# Reading a nanobody's interface with a Campylobacter deacylase

Let's begin with a leucine. It sits on a helix of our target, the Cys-tRNA(Pro)/Cys-tRNA(Cys) deacylase of Campylobacter, and the starting nanobody gathers hydrophobic side chains around it. Every structure and every change in binding we discuss comes from a computational model of the interface, and none is measured.

The target sequence: MSHKTNAARFLDELGINYELKSYKVDPERIDAVHIAEDAGLDITQVYKTIVCKADNEFVVACLQGDLSLNLKELAKIAGAKRCELIAIKDLPKITGYIRGGCSPLAMKRKFRTFIDNKALLNDKIYISAGIRGLQIFLSSKDLAKATDALFCDISQA

The starting nanobody: EVQLVESGGGLVQPGGSLRLSCAASGFTFGISIVGWFRQAPGQEREFVALIRWKDGGTDYSDSARGRFTISRDNAKNTVYLQMNSLKPEDTGVYFCAAVVVSPRSSYRGEAYWGQGTQVTVSS

Predicted structure:
């Protein structure tokens, strides 16, 4: 144990319990579905973090890895006219994370965060620990507490 | 008070079918999601199927896909799980769960769970 990630340290500072799950990184397969497959994890517990621009505000959405983000619904919830995904190239400067390692925790700035309602039906979920090759496994309600997030209907098939 | 009441469980032979029902009542705002979960003794509860109330979209676990169908009857506020081609590994207590928008929190869902109904598939 040489280093904890910023996301894990953030949880430690809040006194939130979590587990770490490492997996081998395949640079060609870094999306949540392939991470779940490679790590032997149940995809219904693996959550991806998507950063969007809702009008002039960046917002964060967390949802099950194989589901699609409902951008129209996210716009409504955020009080925005439009909501769109940020370009992948912009992710590091906005959040401090790269694709495949984007955690909703310990971003460079605090952004409003929305967690898909389906997460309430999981005791615990996997999210990125902020680097490729490492997942955090924690209570979905604890994640909401740590990010000051709201549980909302933001996913679609 | 939100209540979810499961019914339709029972004993069935492998290859058989059962239809589970979940009647929902007591909520003042809308249902967001209704789903089915199951738990065998000594195991963690696992996802089976869900239906989204707004658009009727469904999701299934790998073990359920192709054999189970979730559906709803809006007039009765009831969700069904049709289970076909049952296997012994489907044995467990089946729980209905719902996420409901709380009147105390405009954008927060709250989860509610039923008491469960036993499904036993025995050879």
């Amino acid at each position: 144990m040489s280093h904890k990630t910023n996301a894990a340290r953030f949880l430690d500072e809040l006194g939130i319990n979590y587990e770490l799950k490492s997996y081998k990184v395949d640079p060609e397969r870094i999306d949540a579905v392939h991470i779940a497959e490679d790590a032997g994890l149940d995809i219904t517990q693996v959550y991806k973090t998507i950063v969007c621009k809702a009008d002039n505000e960046f917002v964060v959405a967390c949802l099950q890895g194989d589901l699609s983000l409902n951008l129209k619904e996210l716009a409504k919830i955020a009080g925005a006219k439009r909501c769109e995904l940020i370009a992948i190239k912009d992710l590091p400067k906005i959040t401090g994370y790269i694709r495949g390692g984007c955690s909703p925790l310990a971003m460079k700035r605090k952004f409003r965060t929305f967690i898909d309602n389906k997460a309430l039906l999981n005791d615990k979920i996997y999210i990125s620990a902020g680097i490729r090759g490492l997942q955090i496994f924690l209570s979905s309600k604890d994640l909401a507490k740590a990010t000051d997030a709201l549980f909302c209907d933001i996913s679609q098939a | 008070e939100v209540q979810l009441v499961e019914s339709g469980g029972g004993l069935v032979q492998p290859g058989g079918s059962l239809r589970l029902s979940c009647a929902a009542s007591g909520f003042t705002f809308g249902i967001s999601i209704v789903g089915w979960f199951r738990q065998a003794p000594g195991q963690e509860r696992e996802f089976v199927a869900l239906i989204r109330w707004k658009d009727g979209g469904t999701d299934y676990s790998d073990s359920a896909r192709g054999r189970f169908t979730i559906s709803r009857d809006n007039a009765k506020n009831t969700v069904y799980l049709q289970m076909n081609s049952l296997k012994p590994e489907d044995t467990g207590v089946y729980f209905c769960a719902a996420v409901v928008v709380s009147p105390r929190s405009s954008y927060r869902g709250e989860a509610y769970w039923g008491q469960g109904t036993q499904v036993t598939v025995s050879s």

Numbering runs sequentially along each chain and follows no antibody scheme. Our leucine is target Leu121, and it meets the binder's Ile33 in CDR1, Val99 in CDR3, and framework residues Phe37 and Trp113. CDR2 faces more polar ground, including target Glu73, Lys118 and Ser155. Each round makes substitutions in the parent sequence, meaning the best nanobody so far.

## 1. Tyr107 to Ile

Tyr107, in CDR3, rests against target Ile77. Replacing it with isoleucine is predicted to be harmless, with no gain either, so the parent sequence stays. Isoleucine keeps the contact, which suggests that the aromatic ring adds little in this arrangement.

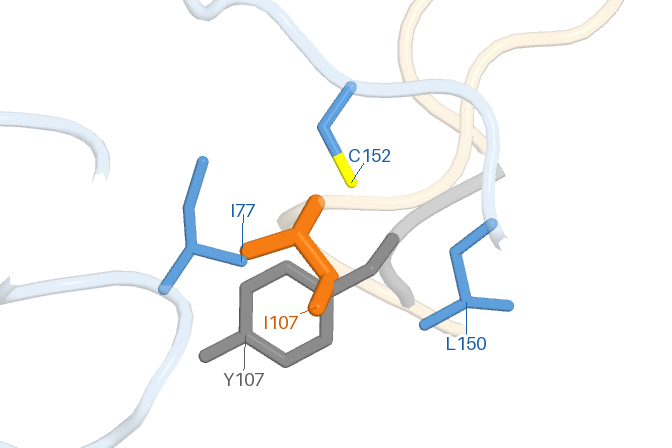
Tyr107 to Ile, with the old side chain gray, the new one orange, and target Ile77, Leu150 and Cys152 blue. In every panel, a dashed line is a polar contact in that particular model; the text goes by what most predictions agree on, which may be fewer bonds.

## 2. Lys54 to Thr

In CDR2, Lys54 forms a salt bridge with target Glu73. The threonine variant comes out about level in the prediction and is not kept. Thr54 has no lasting contact with the target, so that bridge appears to be worth little.

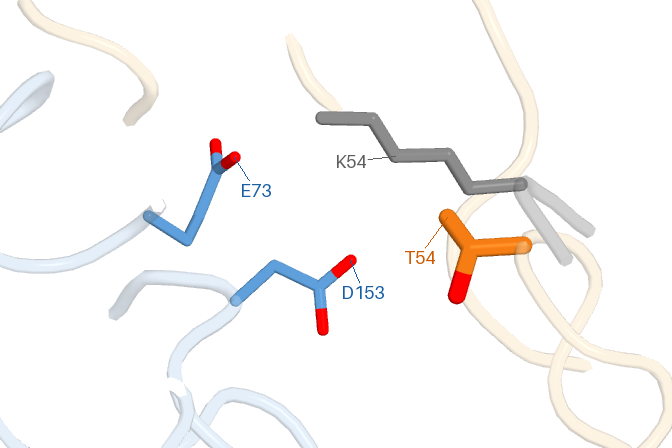
Lys54 to Thr, beside target Glu73 and Asp153.

## 3. Ser32 to Asp and Tyr107 to His

Ser32, in CDR1, hydrogen-bonds to target Asn117 and Asp153, while Tyr107 lies on target Ile77. The double variant is a poorer predicted binder, and we set it aside. His107 keeps the packing and Asp32 still bonds to Asn117, but its carboxylate now presses against Asp153. Charge repulsion is a plausible cause, though this round cannot separate the substitutions.

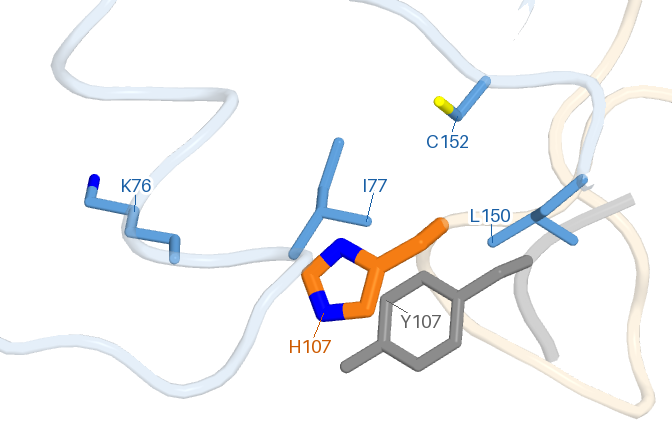
Tyr107 to His, with target Lys76, Ile77, Leu150 and Cys152.

## 4. Tyr107 to Arg

Now the tyrosine on target Ile77 gives way to a long, positive side chain. This comes out ahead in the prediction and becomes the parent sequence. Arg107 forms a salt bridge with target Asp148 and leans on target Leu150. The binder's Ser106 also reaches Leu150, and its Glu110 pairs with target Lys141. These gains presumably outweigh the hydrogen bonds lost between binder Asp59 and target Gln64, and between the backbones of binder Gly109 and target Phe151.

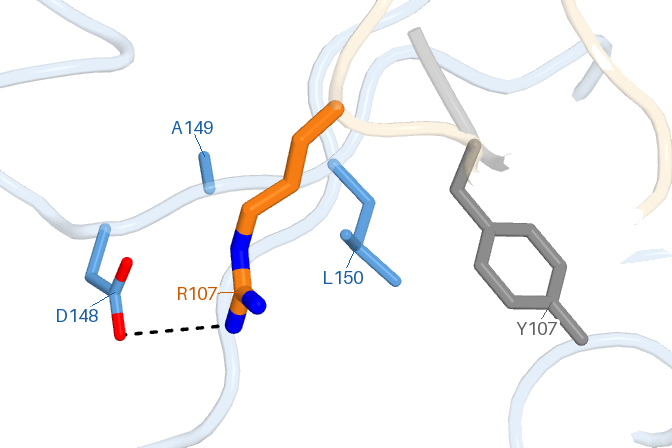
Tyr107 to Arg, with the old binder overlaid on the new pose near target Asp148, Ala149 and Leu150.

## 5. Lys54 to Arg

Here the lysine paired with target Glu73 changes shape but keeps its charge. The substitution is predicted to be helpful, and we carry it forward. Arg54 bridges to both Glu73 and target Asp153. The binder's Arg52 also pairs with Asp153, while Ser32 loses its bond there. Arginine's broad guanidinium group probably helps by spanning both acids, where lysine reaches only Glu73.

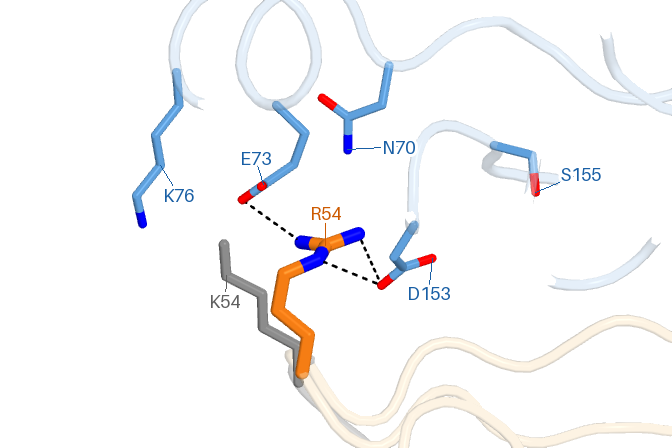
Lys54 to Arg, among target Asn70, Glu73, Lys76, Asp153 and Ser155.

## 6. Leu50 to Tyr and Arg54 to Gly

Both positions lie in CDR2, Leu50 against target Lys118 and Arg54 against target Glu73 and Asp153. Together the substitutions come out behind in the prediction and are dropped. Tyr50 still touches Lys118, but Gly54 holds nothing, and the binder's Arg52 loses its bonds to Asp153 and target Ser155. Binder Trp113 also leaves target Leu121. The broken charge network is a likely culprit, although tyrosine may share the blame.

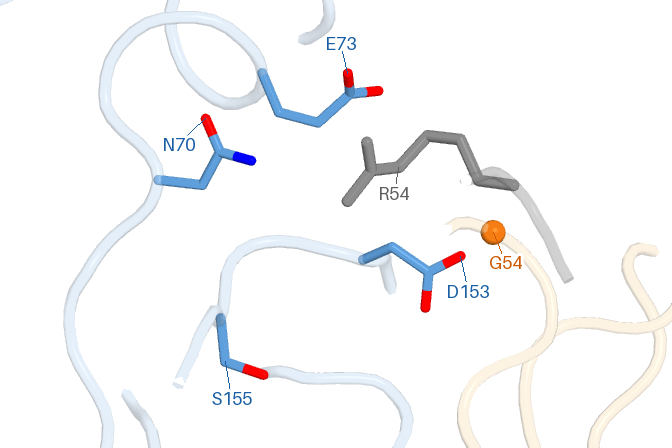
Arg54 to Gly, with target Asn70, Glu73, Asp153 and Ser155.

## 7. Ala97 to Met

Ala97, at the base of CDR3, only grazes target Leu121. Methionine here is predicted to be harmful, so alanine stays. Met97 does pack against the leucine, as does binder Leu50, but Val99 and Trp113 lose their hold on it, and Arg107 parts from target Asp148. The larger side chain seems to crowd out useful neighbours.

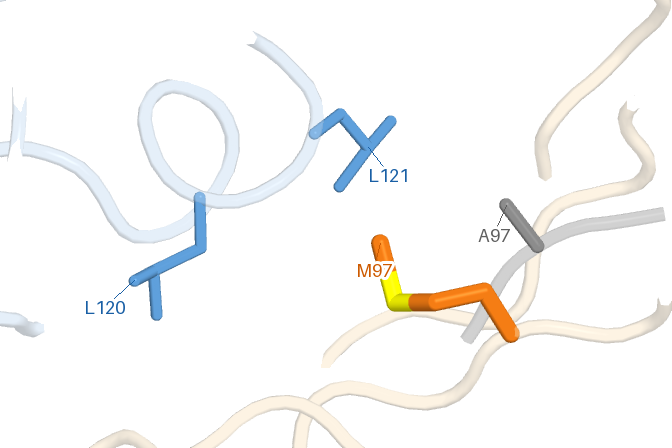
Ala97 to Met, next to target Leu120 and Leu121.

## 8. Ser32 to Gly

In the current parent sequence, Ser32 hydrogen-bonds to target Asn117. Removing its side chain gives a poorer predicted binder, which we discard. Gly32 hardly reaches Asn117. The missing bond may explain the cost, and glycine could also loosen CDR1.

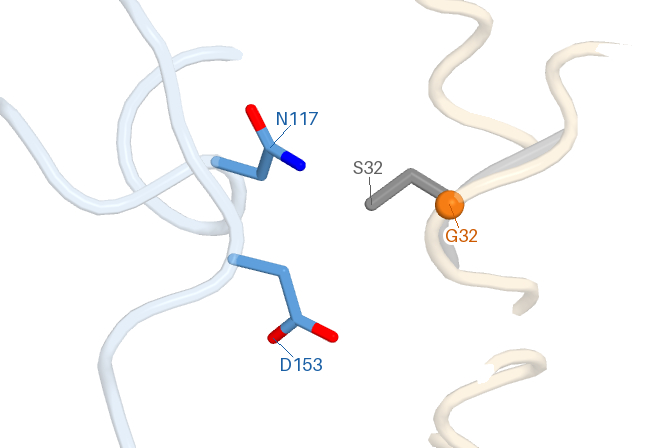
Ser32 to Gly, near target Asn117 and Asp153.

## 9. Arg52 to Ser and Ala111 to Met

Arg52, in CDR2, pairs with target Asp153 and hydrogen-bonds to the backbone and side chain of target Ser155. Ala111, in CDR3, sits against target Leu120. This variant falls far behind in the prediction and is not kept. The model cannot place it reliably, so we have no new contacts to read. Losing arginine's bonds, adding bulk beside Leu120, or both could be responsible.

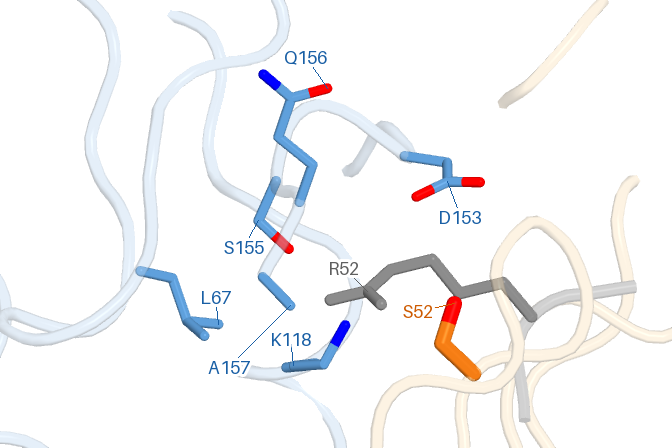
Arg52 to Ser, with target residues including Asp153, Ser155 and Gln156.

## 10. Leu50 to Phe

Leu50 lies against target Lys118, and this round puts an aromatic ring in its place. Predicted binding is essentially unchanged, as is the parent sequence. Phe50 touches both Lys118 and target Leu67. Nearby, binder Arg52 and Arg54 gain other contacts but lose their respective salt bridges to target Asp153 and Glu73, so gains and losses may cancel.

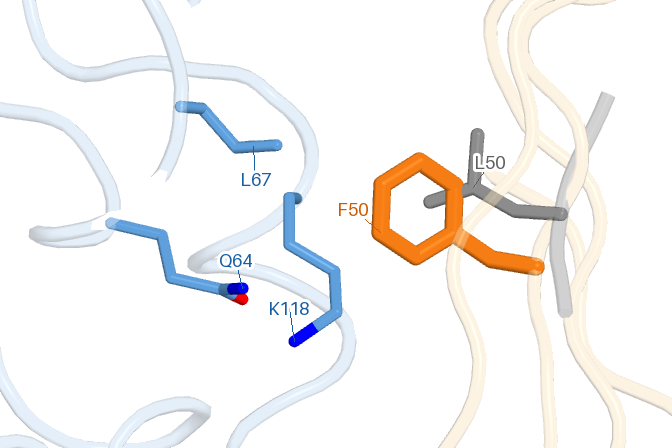
Leu50 to Phe, facing target Gln64, Leu67 and Lys118.

## 11. Val101 to Ser

Val101, in CDR3, just brushes target Asn117. Serine is predicted to be harmless but offers no advantage, so valine remains. Ser101 finds no steady partner, consistent with a peripheral position. Binder Arg54 again trades its bridge to target Glu73 for a bond to the backbone of target Ser155, apparently at little cost.

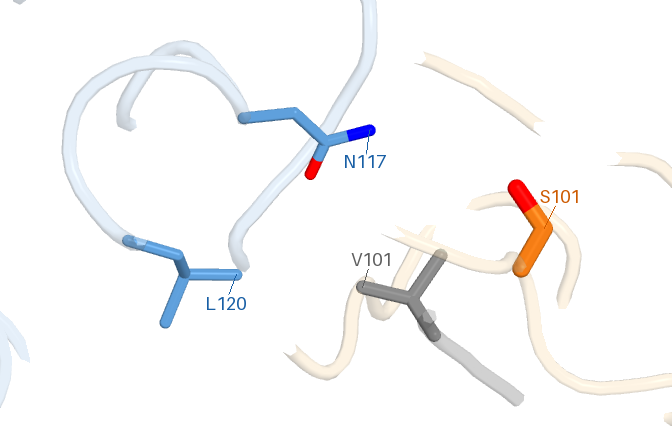
Val101 to Ser, near target Asn117 and Leu120.

## 12. Thr58 to Arg and Arg107 to Asn

Thr58, in CDR2, makes glancing contact with target Ala157, while Arg107 engages target Asp148 and Leu150. The pair of substitutions is predicted to be harmful and goes no further. Arg58 settles on nothing, and Asn107 keeps Leu150 without the salt bridge. That loss could explain the result, but neither substitution is tested alone.

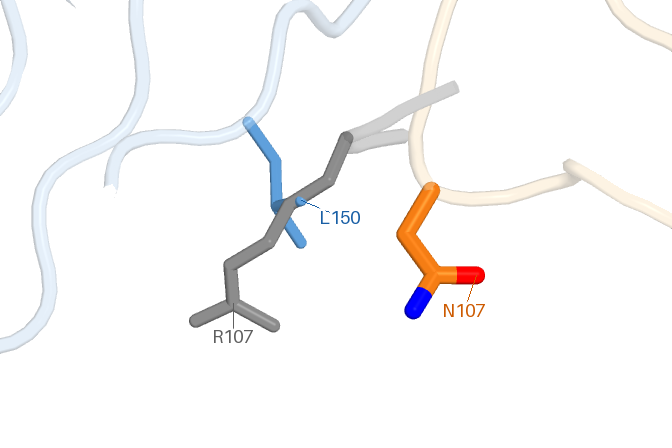
Arg107 to Asn, with the old binder overlaid on the new pose beside target Leu150.

## 13. Arg54 to Gln

Arg54 spans target Glu73 and Asp153, and glutamine offers a polar but uncharged replacement. The result is a far poorer predicted binder, so arginine stays. Gln54 makes no stable contact, and binder Arg52 loses Asp153 as well. New links from binder Ser32 to Asp153 and from binder Arg45 to target Asp123 evidently fail to compensate. Since the Glu73 bridge looks dispensable in rounds 2, 10 and 11, pairing with Asp153 is probably what matters most.

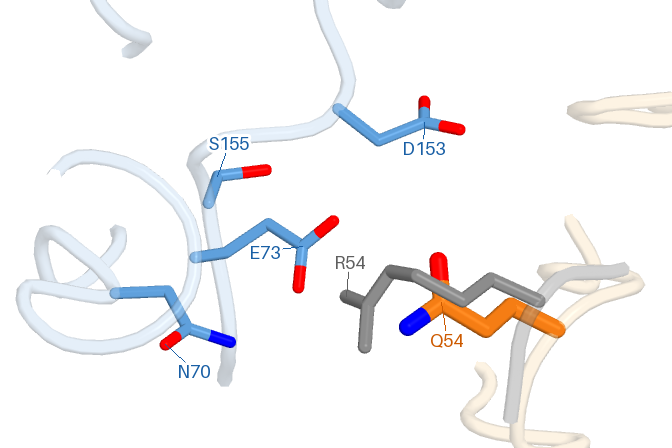
Arg54 to Gln, among target Asn70, Glu73, Asp153 and Ser155.

## 14. Ser106 to Arg and Gly109 to Ala

In CDR3, Ser106 touches target Leu150 and Phe151 and hydrogen-bonds to the latter's backbone. Gly109 skims target Leu120 and Lys141. In the prediction the double variant comes out ahead, making it our parent sequence. Yet both new side chains touch the target only lightly, and the clear gain is binder Ala97 settling against target Leu121. The contacts don't really explain this result. A change in loop shape or stiffness is possible, and we can credit neither substitution alone.

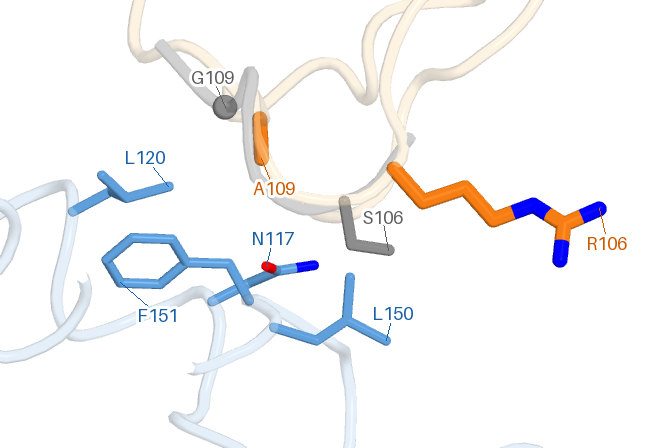
Ser106 to Arg and Gly109 to Ala, with target Asn117, Leu120, Leu150 and Phe151.

## 15. Arg107 to Tyr

Arg107, which holds target Asp148 and Leu150, now returns to tyrosine. This is a better predicted binder, and we keep it. Tyr107 nestles against target Lys141, Ala144, Lys145 and Phe151, and its backbone hydrogen-bonds to that of Phe151. Binder Arg108 takes over Leu150.

Recall that round 4 favors the opposite substitution. There, however, tyrosine sits on target Ile77. The intervening substitutions, most plausibly those at 106 and 109, seem to give the ring access to a different patch, where a phenylalanine and the lysines' hydrocarbon stems suit it.

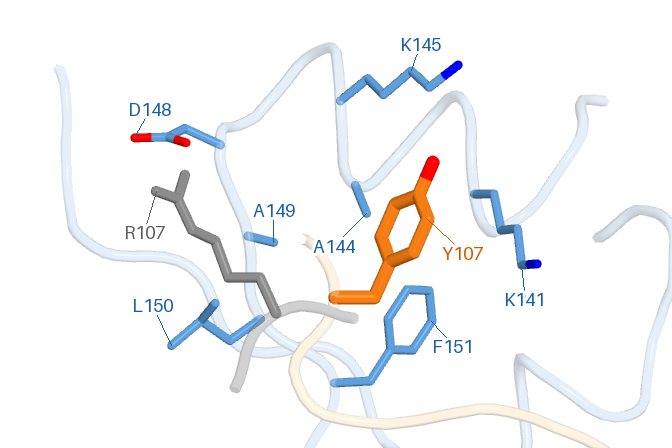
Arg107 to Tyr, with target residues including Lys141, Ala144, Lys145, Asp148 and Phe151.

## 16. Ile33 to Leu

Ile33, in CDR1, rests on target Asn117 and Lys118. Its isomer leucine finishes roughly even in the prediction and is not adopted. Leu33 keeps both contacts and adds target Leu121, suggesting that either branching pattern fits.

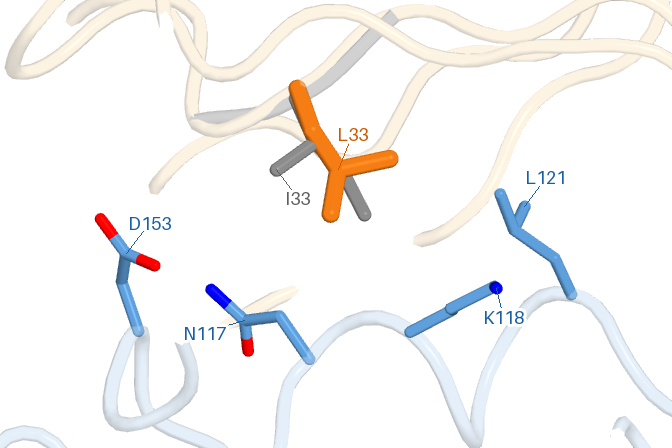
Ile33 to Leu, beside target Asn117, Lys118, Leu121 and Asp153.

## 17. Leu50 to His

This time the leucine against target Lys118 becomes a polar ring. Histidine is predicted to be harmful, and the parent sequence stands. His50 hydrogen-bonds to Lys118 and reaches target Leu121, but binder Ala97 loses that leucine, and binder Asp59 approaches the like-charged target Asp66. The same salt bridges disappear as with the harmless phenylalanine, so the cost more likely lies in these other shifts or in burying a polar group.

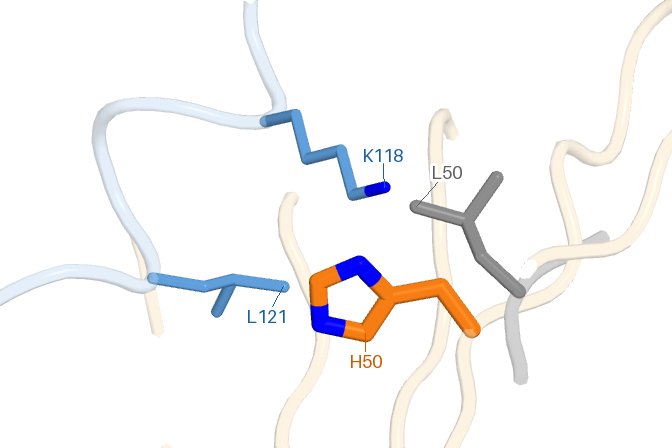
Leu50 to His, against target Lys118 and Leu121.

## What the target asks of a binder

The best design overall comes from round 15: EVQLVESGGGLVQPGGSLRLSCAASGFTFGISIVGWFRQAPGQEREFVALIRWRDGGTDYSDSARGRFTISRDNAKNTVYLQMNSLKPEDTGVYFCAAVVVSPRSRYRAEAYWGQGTQVTVSS

It differs from the start by Lys54 to Arg, Ser106 to Arg and Gly109 to Ala. It is a far better predicted binder, with a confidently modelled interface.

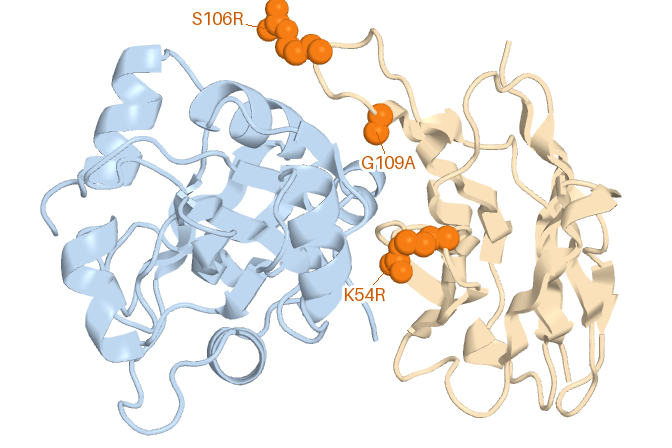
The final complex, with the target pale blue, the binder pale orange, and side chains that differ from the start as orange spheres.

So we return to our leucine. Around target Leu121 and Leu120, the predictions favor a hydrophobic cover made of binder Phe37, Ala97, Val99, Ala111 and Trp113, with position 97 kept small. Beside target Lys118, which pairs with binder Asp59, they favor nonpolar side chains: isoleucine or leucine at 33, and leucine or phenylalanine at 50.

On the polar side, the best-predicted designs bring arginines at 52 and 54 to target Asp153, although only 54 is tested alone, and a serine at 32 to target Asn117. In CDR3, the preference at 107 depends on context. Tyrosine beside target Phe151 is favored in the loop that carries Arg106 and Ala109.

The predictions argue against removing the charge of Arg54, and against methionine at 97, histidine at 50, and glycine or possibly an acid at 32. They favor an added contact when it is worth more than whatever its neighbours give up.